# Tuning a minibinder against ribosomal protein uL5c

The target is large ribosomal subunit protein uL5c.

Target sequence: MTERLKVVFQEKIAPKLIEKNRYKNKHQVPVIEKIVINRGLGNASQNTKILESSLNELTLIAGQRGVLTRSKKAIAAFKLREKTPVGVAVTLRGDRMYAFLDRLINLALPRIRDFQGINPKSFDGLGNYSLGLEEQLMFPEIDYDKIDQIRGMDISIITTAKKDSEGFQILKEFGMPFKE

Starting minibinder: GEEEFKEYLEFLIALSEVWLRLFPNDKDALKNGKEFIEDIMEDLEEIIEKEGSEIAKNAYIKFKEIYDSIQ

The predicted pose of the binder on its target:
Amino acid sequence: MTERLKVVFQEKIAPKLIEKNRYKNKHQVPVIEKIVINRGLGNASQNTKILESSLNELTLIAGQRGVLTRSKKAIAAFKLREKTPVGVAVTLRGDRMYAFLDRLINLALPRIRDFQGINPKSFDGLGNYSLGLEEQLMFPEIDYDKIDQIRGMDISIITTAKKDSEGFQILKEFGMPFKE
Amino acid sequence: GEEEFKEYLEFLIALSEVWLRLFPNDKDALKNGKEFIEDIMEDLEEIIEKEGSEIAKNAYIKFKEIYDSIQ
């Protein structure tokens, strides 16, 4: 069974983009490559129970278990001396990616308090989009009665686009509710 | 400072122990834990070699014990 948004992309979004942007063939059409969901755990001696809670909630939201991470972009010679933060992250591809995107757009984002749209300028110059959510409760998989603390997450949508205008166009066609 | 560095290493040790306790029989989780510890031990080896840090030496011993406990 193919995910709804995967079918929508193949049958409606990609042909529309080919026509509008005059790509030579369907292989030139940018696609969403992966979605990375990250939760920080900090860098100091804290209660390690936050690892279990953060990981469990991330697993419920993403549909797969996350991994322990340390910052990948340490510039100094010794990452440990900089006390780089640790986190848990999950990388979604394929069907799980489209399923998550569908839930993000149609179930989670509409539940944001006083929601007026996501920032259309949160692209990195290469067509990749970043979104911070302040509360895990936006996702229906999270039971209000079972949480220990309200926590957010960072969502990165990585595309094969070469510039932000293409990334914006693709995400808008998927239904991302950008602020006007 | 050196005290903050020691606290950071103790935090990473505790996280590694909790991770392995949560997933004692999960092959993929154990691999992730091993890789997490390996990365830390490599950094510690450089610090020990270049600085001779006793804090780093003590942490290395603890990480090695955890690492060797993984099947």

No experiment stands behind the structures or outcomes here; all are computed predictions.

## Step 1: Gly1Ser + Phe11Tyr

In the starting design, our first reference, Gly1 makes no lasting contact, while Phe11 in helix 1 rests on the target's Gly42 to Ser45 loop and Val86. Predicted affinity comes out about level, so the reference stays.

Ser1 is equally uninvolved. Tyr11 hydrogen-bonds to the backbone of target Leu41 and Gly42, but the binder's Trp19, Phe23 and Ile47 each lose a contact, possibly cancelling any benefit.

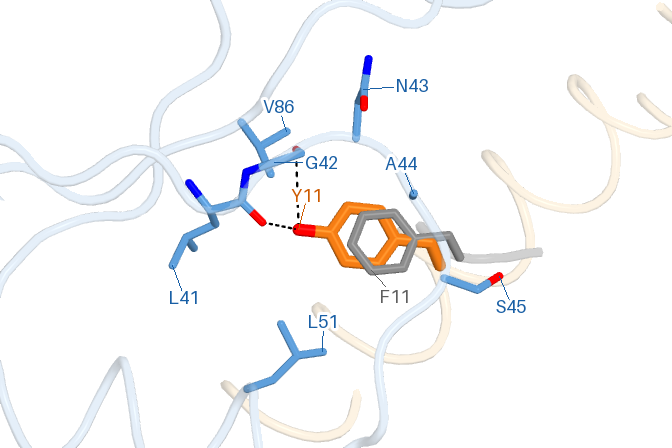
Phe11Tyr beside target Leu41 to Ser45, Leu51 and Val86, with the old side chain gray, the new one orange and target residues blue. Here and below, any dashes link polar atoms that lie close in one sampled model; the text follows the consensus of the predictions, so the two can differ.

## Step 2: Ala29Tyr + Glu51Tyr

Both positions lie in helix 2. Ala29 grazes target Arg65, and Glu51 forms a salt bridge with target Arg81. The modeled complex suggests that this pair loosens binding, and it is dropped.

Tyr29 reaches the target's Leu55, Arg65 and Gly66 backbone, while Tyr51 lies against target Phe78. However, Arg81 loses its bridges to both binder positions 51 and 2, which may outweigh the added packing.

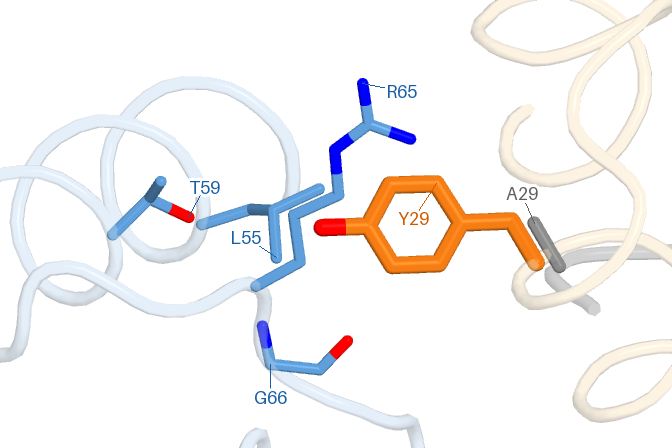
Ala29Tyr near target Leu55, Thr59, Arg65 and Gly66.

## Step 3: Phe36Tyr + Glu51Asp

Phe36, in helix 2, sits on the target's strand residues Leu68, Arg70 and Val86, and Glu51 pairs with target Arg81. This variant will presumably bind more weakly than the reference, which stands.

The model cannot place the binder reliably, so there are no new contacts to read. A hydroxyl on a greasy surface or a shortened acid could each be responsible.

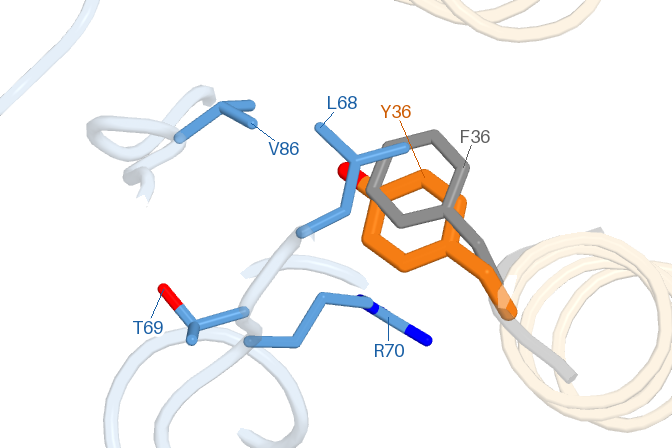
Phe36Tyr with target Leu68, Thr69, Arg70 and Val86.

## Step 4: Leu22Met + Phe36Tyr

Leu22 in helix 1 leans on target Glu52, and Phe36 again starts from its seat on the strands. The computed association is weaker than the reference's, so neither replacement is kept.

Met22 extends to target Leu55 and Asn56, while Tyr36 trades target Val86 for Thr69. Two setbacks with Tyr36 suggest that this site prefers a plain ring, though neither tests it alone.

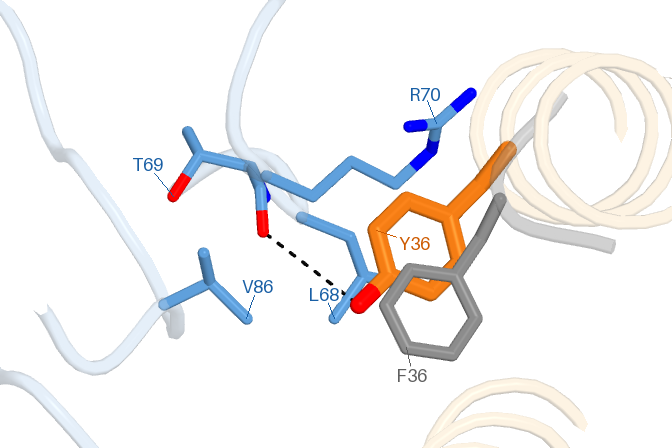
Phe36Tyr among target Leu68, Thr69, Arg70 and Val86.

## Step 5: Leu15Phe + Phe36Met

Leu15 in helix 1 touches target Thr48, Leu51 and Val86, sharing the last with Phe36. Predicted affinity falls, and the reference holds.

The binder shifts on the target. Phe15 now meets target Leu41, Leu55, Leu68 and Val88, while Met36 retains only Leu68, and the bridge from binder Glu2 to target Arg81 breaks. Redistributing bulk in the hydrophobic center probably upsets the fit further out.

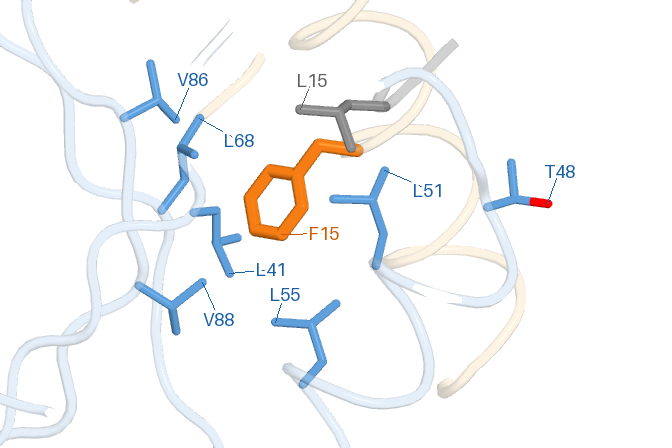
Leu15Phe amid target Leu41, Thr48, Leu51, Leu55, Leu68, Val86 and Val88.

## Step 6: Leu9Ala + Ser53Pro

Leu9 in helix 1 rests against target Leu80, and the loop residue Ser53 brushes target Arg81. Modeling points to looser binding, so both replacements are discarded.

Neither new residue holds a contact, and the binder's Glu2, Ile40 and Ile47 lose partners along the target's Phe78 to Arg81 stretch. Alanine may leave a gap, or proline may distort the binder's loop.

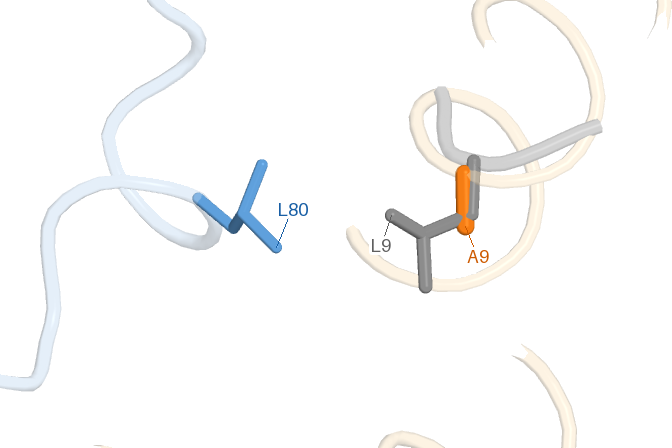
Leu9Ala beside target Leu80.

## Step 7: Glu7Ser + Leu12Phe

These helix 1 residues make only glancing contacts, Glu7 with target Ser45 and Leu12 with target Leu80 and Val86. The variant is expected to bind less well and is set aside.

Ser7 skims target Gln46, and Phe12 presses on target Arg70 and Val86. The binder's Phe11 loses target Gly42 and Val86, so the new ring may be crowding out its neighbor.

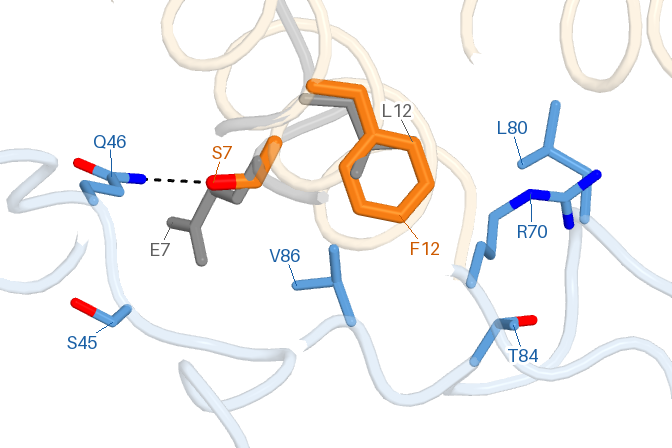
Leu12Phe and Glu7Ser near target Ser45, Gln46, Arg70, Leu80 and Val86.

## Step 8: Trp19Leu + Asp28Glu

Trp19 in helix 1 spans target Leu51, Leu55, Val67 and Leu68. Asp28 in helix 2 just reaches target Arg65. The predicted hold on the target is far weaker, and the reference is unchanged.

No dependable binding arrangement emerges. The acid swap is mild, so the likelier cause is that leucine cannot cover the broad hydrophobic patch under the indole.

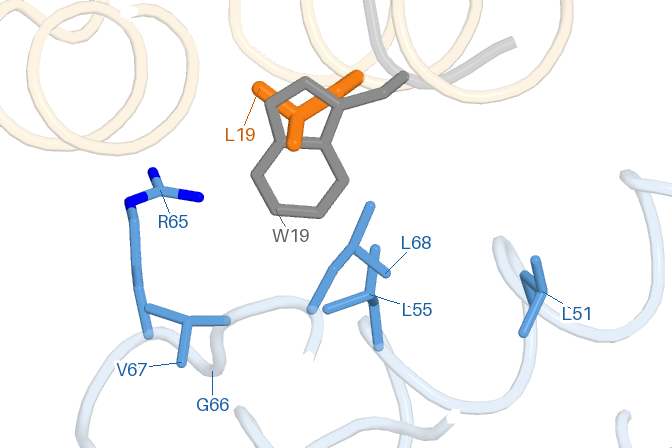
Trp19Leu with target Leu51, Leu55 and Arg65 to Leu68.

## Step 9: Tyr8Glu + Ala29Leu

Tyr8 in helix 1 contacts target Asn43, Leu80, Lys83 and Thr84, hydrogen-bonding to the Thr84 backbone. Ala29 lies at the edge of target Arg65. The result is a loss in predicted affinity, and the pair is dropped.

Leu29 settles on Arg65. Glu8 keeps Lys83 and the hydrogen bond but gives up the other packing, which suggests that the ring matters as well as its polar tip.

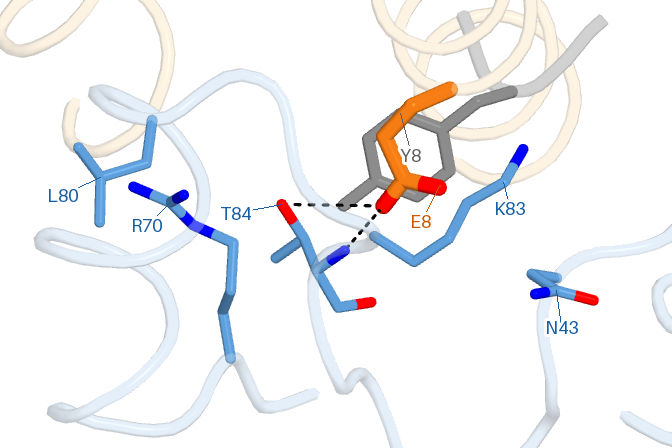
Tyr8Glu near target Asn43, Arg70, Leu80, Lys83 and Thr84.

## Step 10: Ser16Thr + Phe63Leu

Neither Ser16 in helix 1 nor Phe63 in helix 3 steadily touches the target. The model suggests that the pair tightens binding, and this variant becomes the reference.

The new residues also stay off the interface, so their contacts do not explain the gain. The binder's Phe11 and Leu15 pick up target Leu41 while some other contacts lapse, perhaps because its helices settle differently.

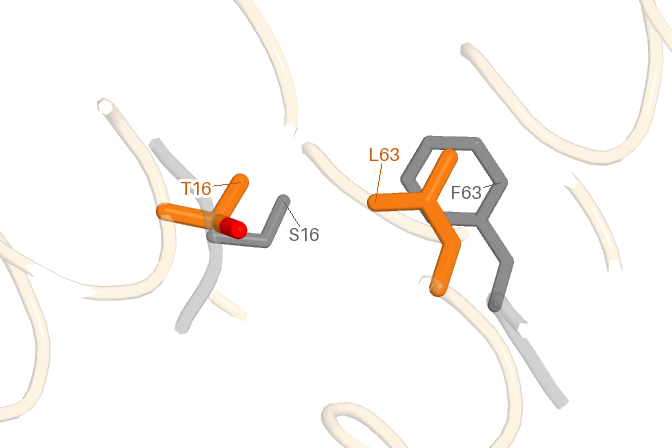
Ser16Thr and Phe63Leu, with no target residue close enough to draw.

## Step 11: Phe23Trp + Ala29Glu

Phe23, in the loop after helix 1, and Ala29 both rest on target Arg65 in the new reference. Their replacements will presumably weaken binding and are not carried forward.

Trp23 adds target Leu55, and Glu29 lies against Arg65 without forming a salt bridge. The binder's Trp19 and Asp26 lose their packing on that arginine, hinting at overcrowding.

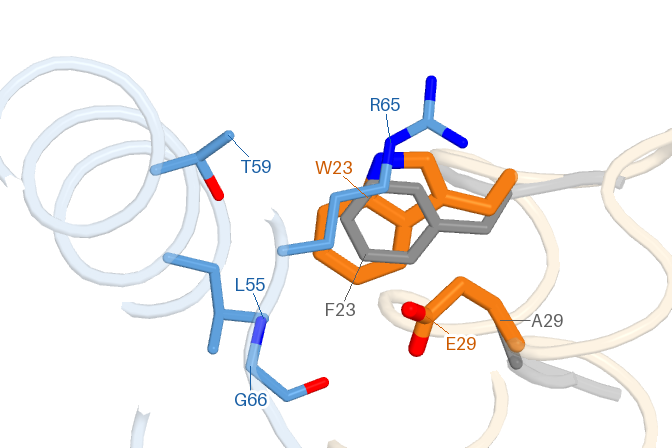
Phe23Trp and Ala29Glu around target Leu55, Thr59, Arg65 and Gly66.

## Step 12: Glu10Thr + Phe23Tyr

Glu10 in helix 1 touches target Gln46, and Phe23 lies on target Arg65. The modeled association is stronger than before, making this the new reference.

Thr10 keeps Gln46. Tyr23 keeps Arg65 and adds a hydrogen bond to target Thr59, with no contacts lost elsewhere. That bond is a plausible source of the gain, although Thr10 may contribute.

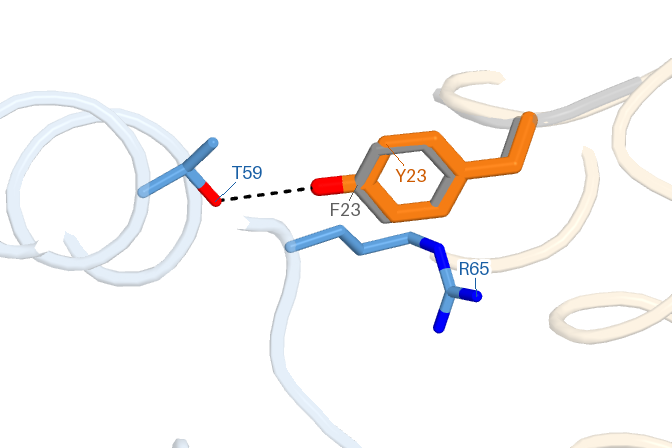
Phe23Tyr beside target Thr59 and Arg65.

## Step 13: Leu12Phe + Glu46Arg

Leu12 brushes target Val86, and Glu46 in helix 2 brushes target Lys73. Predicted affinity drops sharply, so the reference stays.

Phe12 again meets target Arg70 and Val86, while Arg46 only skims target Ala77. Few contacts disappear, leaving the size of the drop unexplained. Ring bulk or a positive charge near the target's basic residues could be involved.

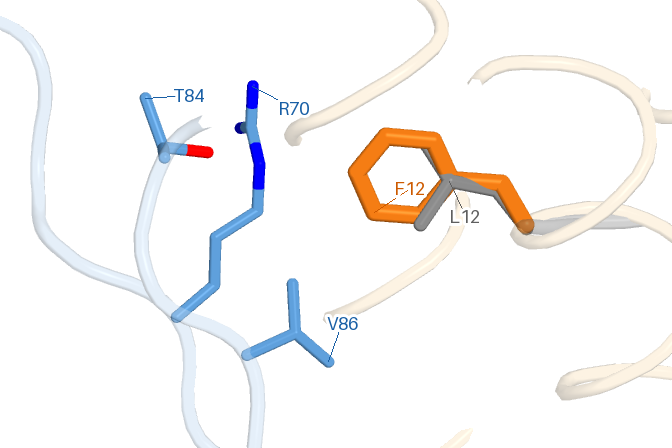
Leu12Phe near target Arg70, Thr84 and Val86.

## Step 14: Tyr23Arg + Glu46Leu

Tyr23 holds target Thr59 and Arg65, while Glu46 is marginally in contact with target Lys73. The model indicates much looser binding, and both replacements are rejected.

Leu46 rests on target Ala77. Arg23 forfeits the hydrogen bond and puts a positive charge beside Arg65, and the binder's Trp19 and Ala29 both let go of that residue. Repulsion is a likely contributor.

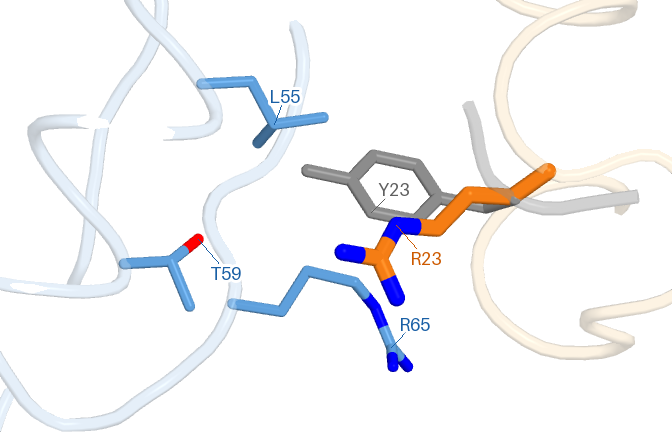
Tyr23Arg with target Leu55, Thr59 and Arg65.

## Step 15: Tyr8Trp + Trp19Asp

Tyr8 engages target Lys83 and Thr84, and Trp19 covers target Leu55, Arg65, Val67 and Leu68. This variant is expected to bind far more weakly, leaving the reference in place.

As in step 8, removing Trp19 coincides with the loss of any trustworthy placement. A small charged residue should suit that hydrophobic patch poorly, though Trp8 may add to the damage.

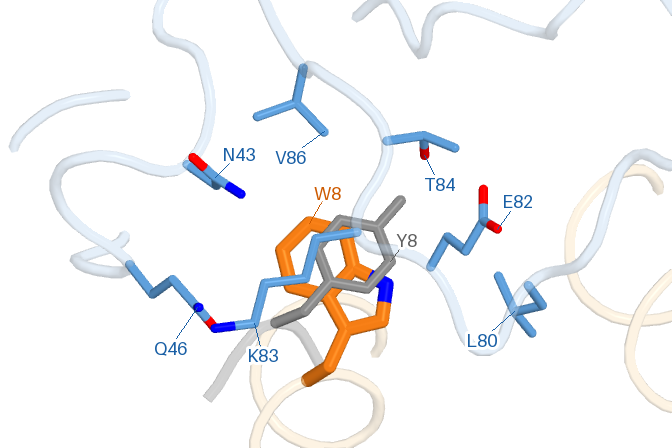
Tyr8Trp near target Asn43, Gln46, Leu80, Lys83, Thr84 and Val86.

## Step 16: Phe11Pro + Asp43Asn

Phe11 nestles against target Leu41, Leu51 and Val86. Asp43 in helix 2 forms salt bridges with target Arg70 and Lys73. The computed binding is much weaker, and the pair is dropped.

Pro11 touches only target Gln46 and may kink helix 1, while Asn43 on the binder keeps just a hydrogen bond to Arg70. Lost hydrophobic cover and lost charge pairing could both count.

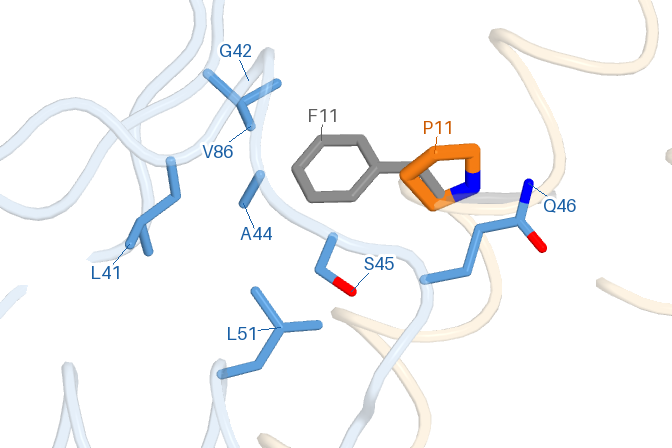
Phe11Pro near target Leu41, Gly42, Ala44 to Gln46, Leu51 and Val86.

## Step 17: Glu3Gln + Leu9Tyr

In the current reference, neither Glu3 nor Leu9 in helix 1 has a lasting target contact. Predicted affinity rises, and the variant takes over as the reference.

Gln3 stays clear, and Tyr9 only grazes target Arg70. Elsewhere, the binder's Tyr8 gains a hydrogen bond to Arg70, Phe36 reaches target Thr69, and Lys50 meets target Leu80. The benefit may therefore come through repositioning other residues.

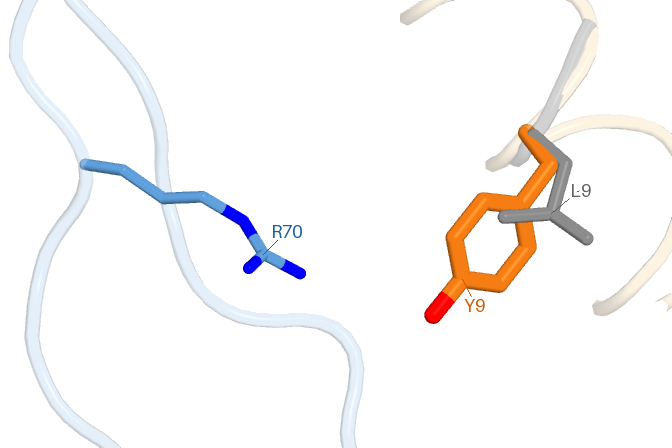
Leu9Tyr beside target Arg70.

## Step 18: Ala14Leu + Asn32Arg

Ala14 in helix 1 skims target Gln46, Thr48 and Leu51. Asn32 in helix 2 lies along target Val67 and Leu68 and hydrogen-bonds to the Leu68 backbone. The modeled complex suggests greatly loosened binding, so the reference stands.

Leu14 leans on Thr48, while Arg32 keeps only Val67. A new bridge from binder Asp28 to target Arg65 does not compensate. Arginine is probably too long to grip the strand as asparagine does, and Leu14 may crowd the interface.

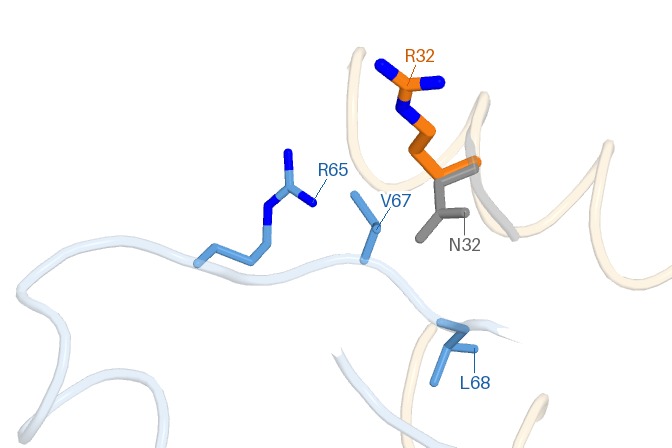
Asn32Arg with target Arg65, Val67 and Leu68.

## The best design

The step 17 variant is the best overall, predicted to bind far better than the starting design and with a confidently modeled interface. It carries Glu3Gln + Leu9Tyr + Glu10Thr + Ser16Thr + Phe23Tyr + Phe63Leu.

Final sequence: GEQEFKEYYTFLIALTEVWLRLYPNDKDALKNGKEFIEDIMEDLEEIIEKEGSEIAKNAYIKLKEIYDSIQ

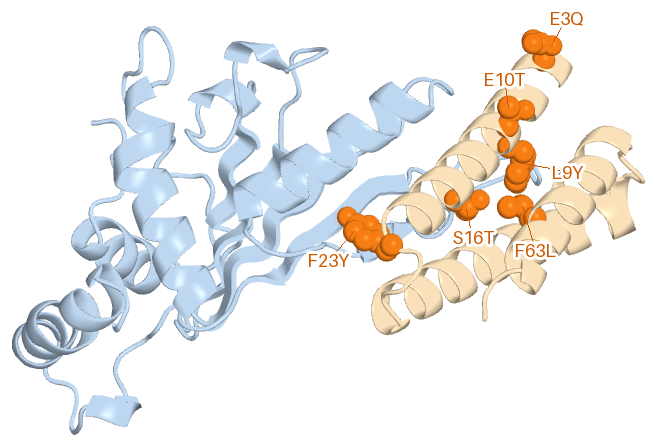
The final complex, with the target pale blue, the binder pale orange and the side chains that differ from the start as orange spheres.

## What this target wants

Every replacement came with a partner, so single-position preferences are inferences. The predictions favor a hydrophobic center of binder Phe11, Leu15, Trp19 and Phe36 over target Leu41, Leu51, Leu55, Val67, Leu68 and Val86. Tyrosine at 11 also appears tolerated.

Around that center, they favor Tyr8 bonding to target Thr84 and Arg70, Asn32 on the Leu68 backbone, and an uncharged ring against target Arg65 at position 23. Tyrosine did best there, although its Thr59 bond is not evident in the final model. The target's arginines suit acidic partners: binder Asp26 for Arg65, Asp39 and Asp43 for Arg70, and Glu2 and Glu51 for Arg81.

The models argue against shrinking Trp19, putting proline at 11, adding bulk at 12, replacing Phe36 with tyrosine or methionine, and placing arginine at 23, 32 or 46. They favor keeping the central contacts and making adjustments at the rim or away from the interface.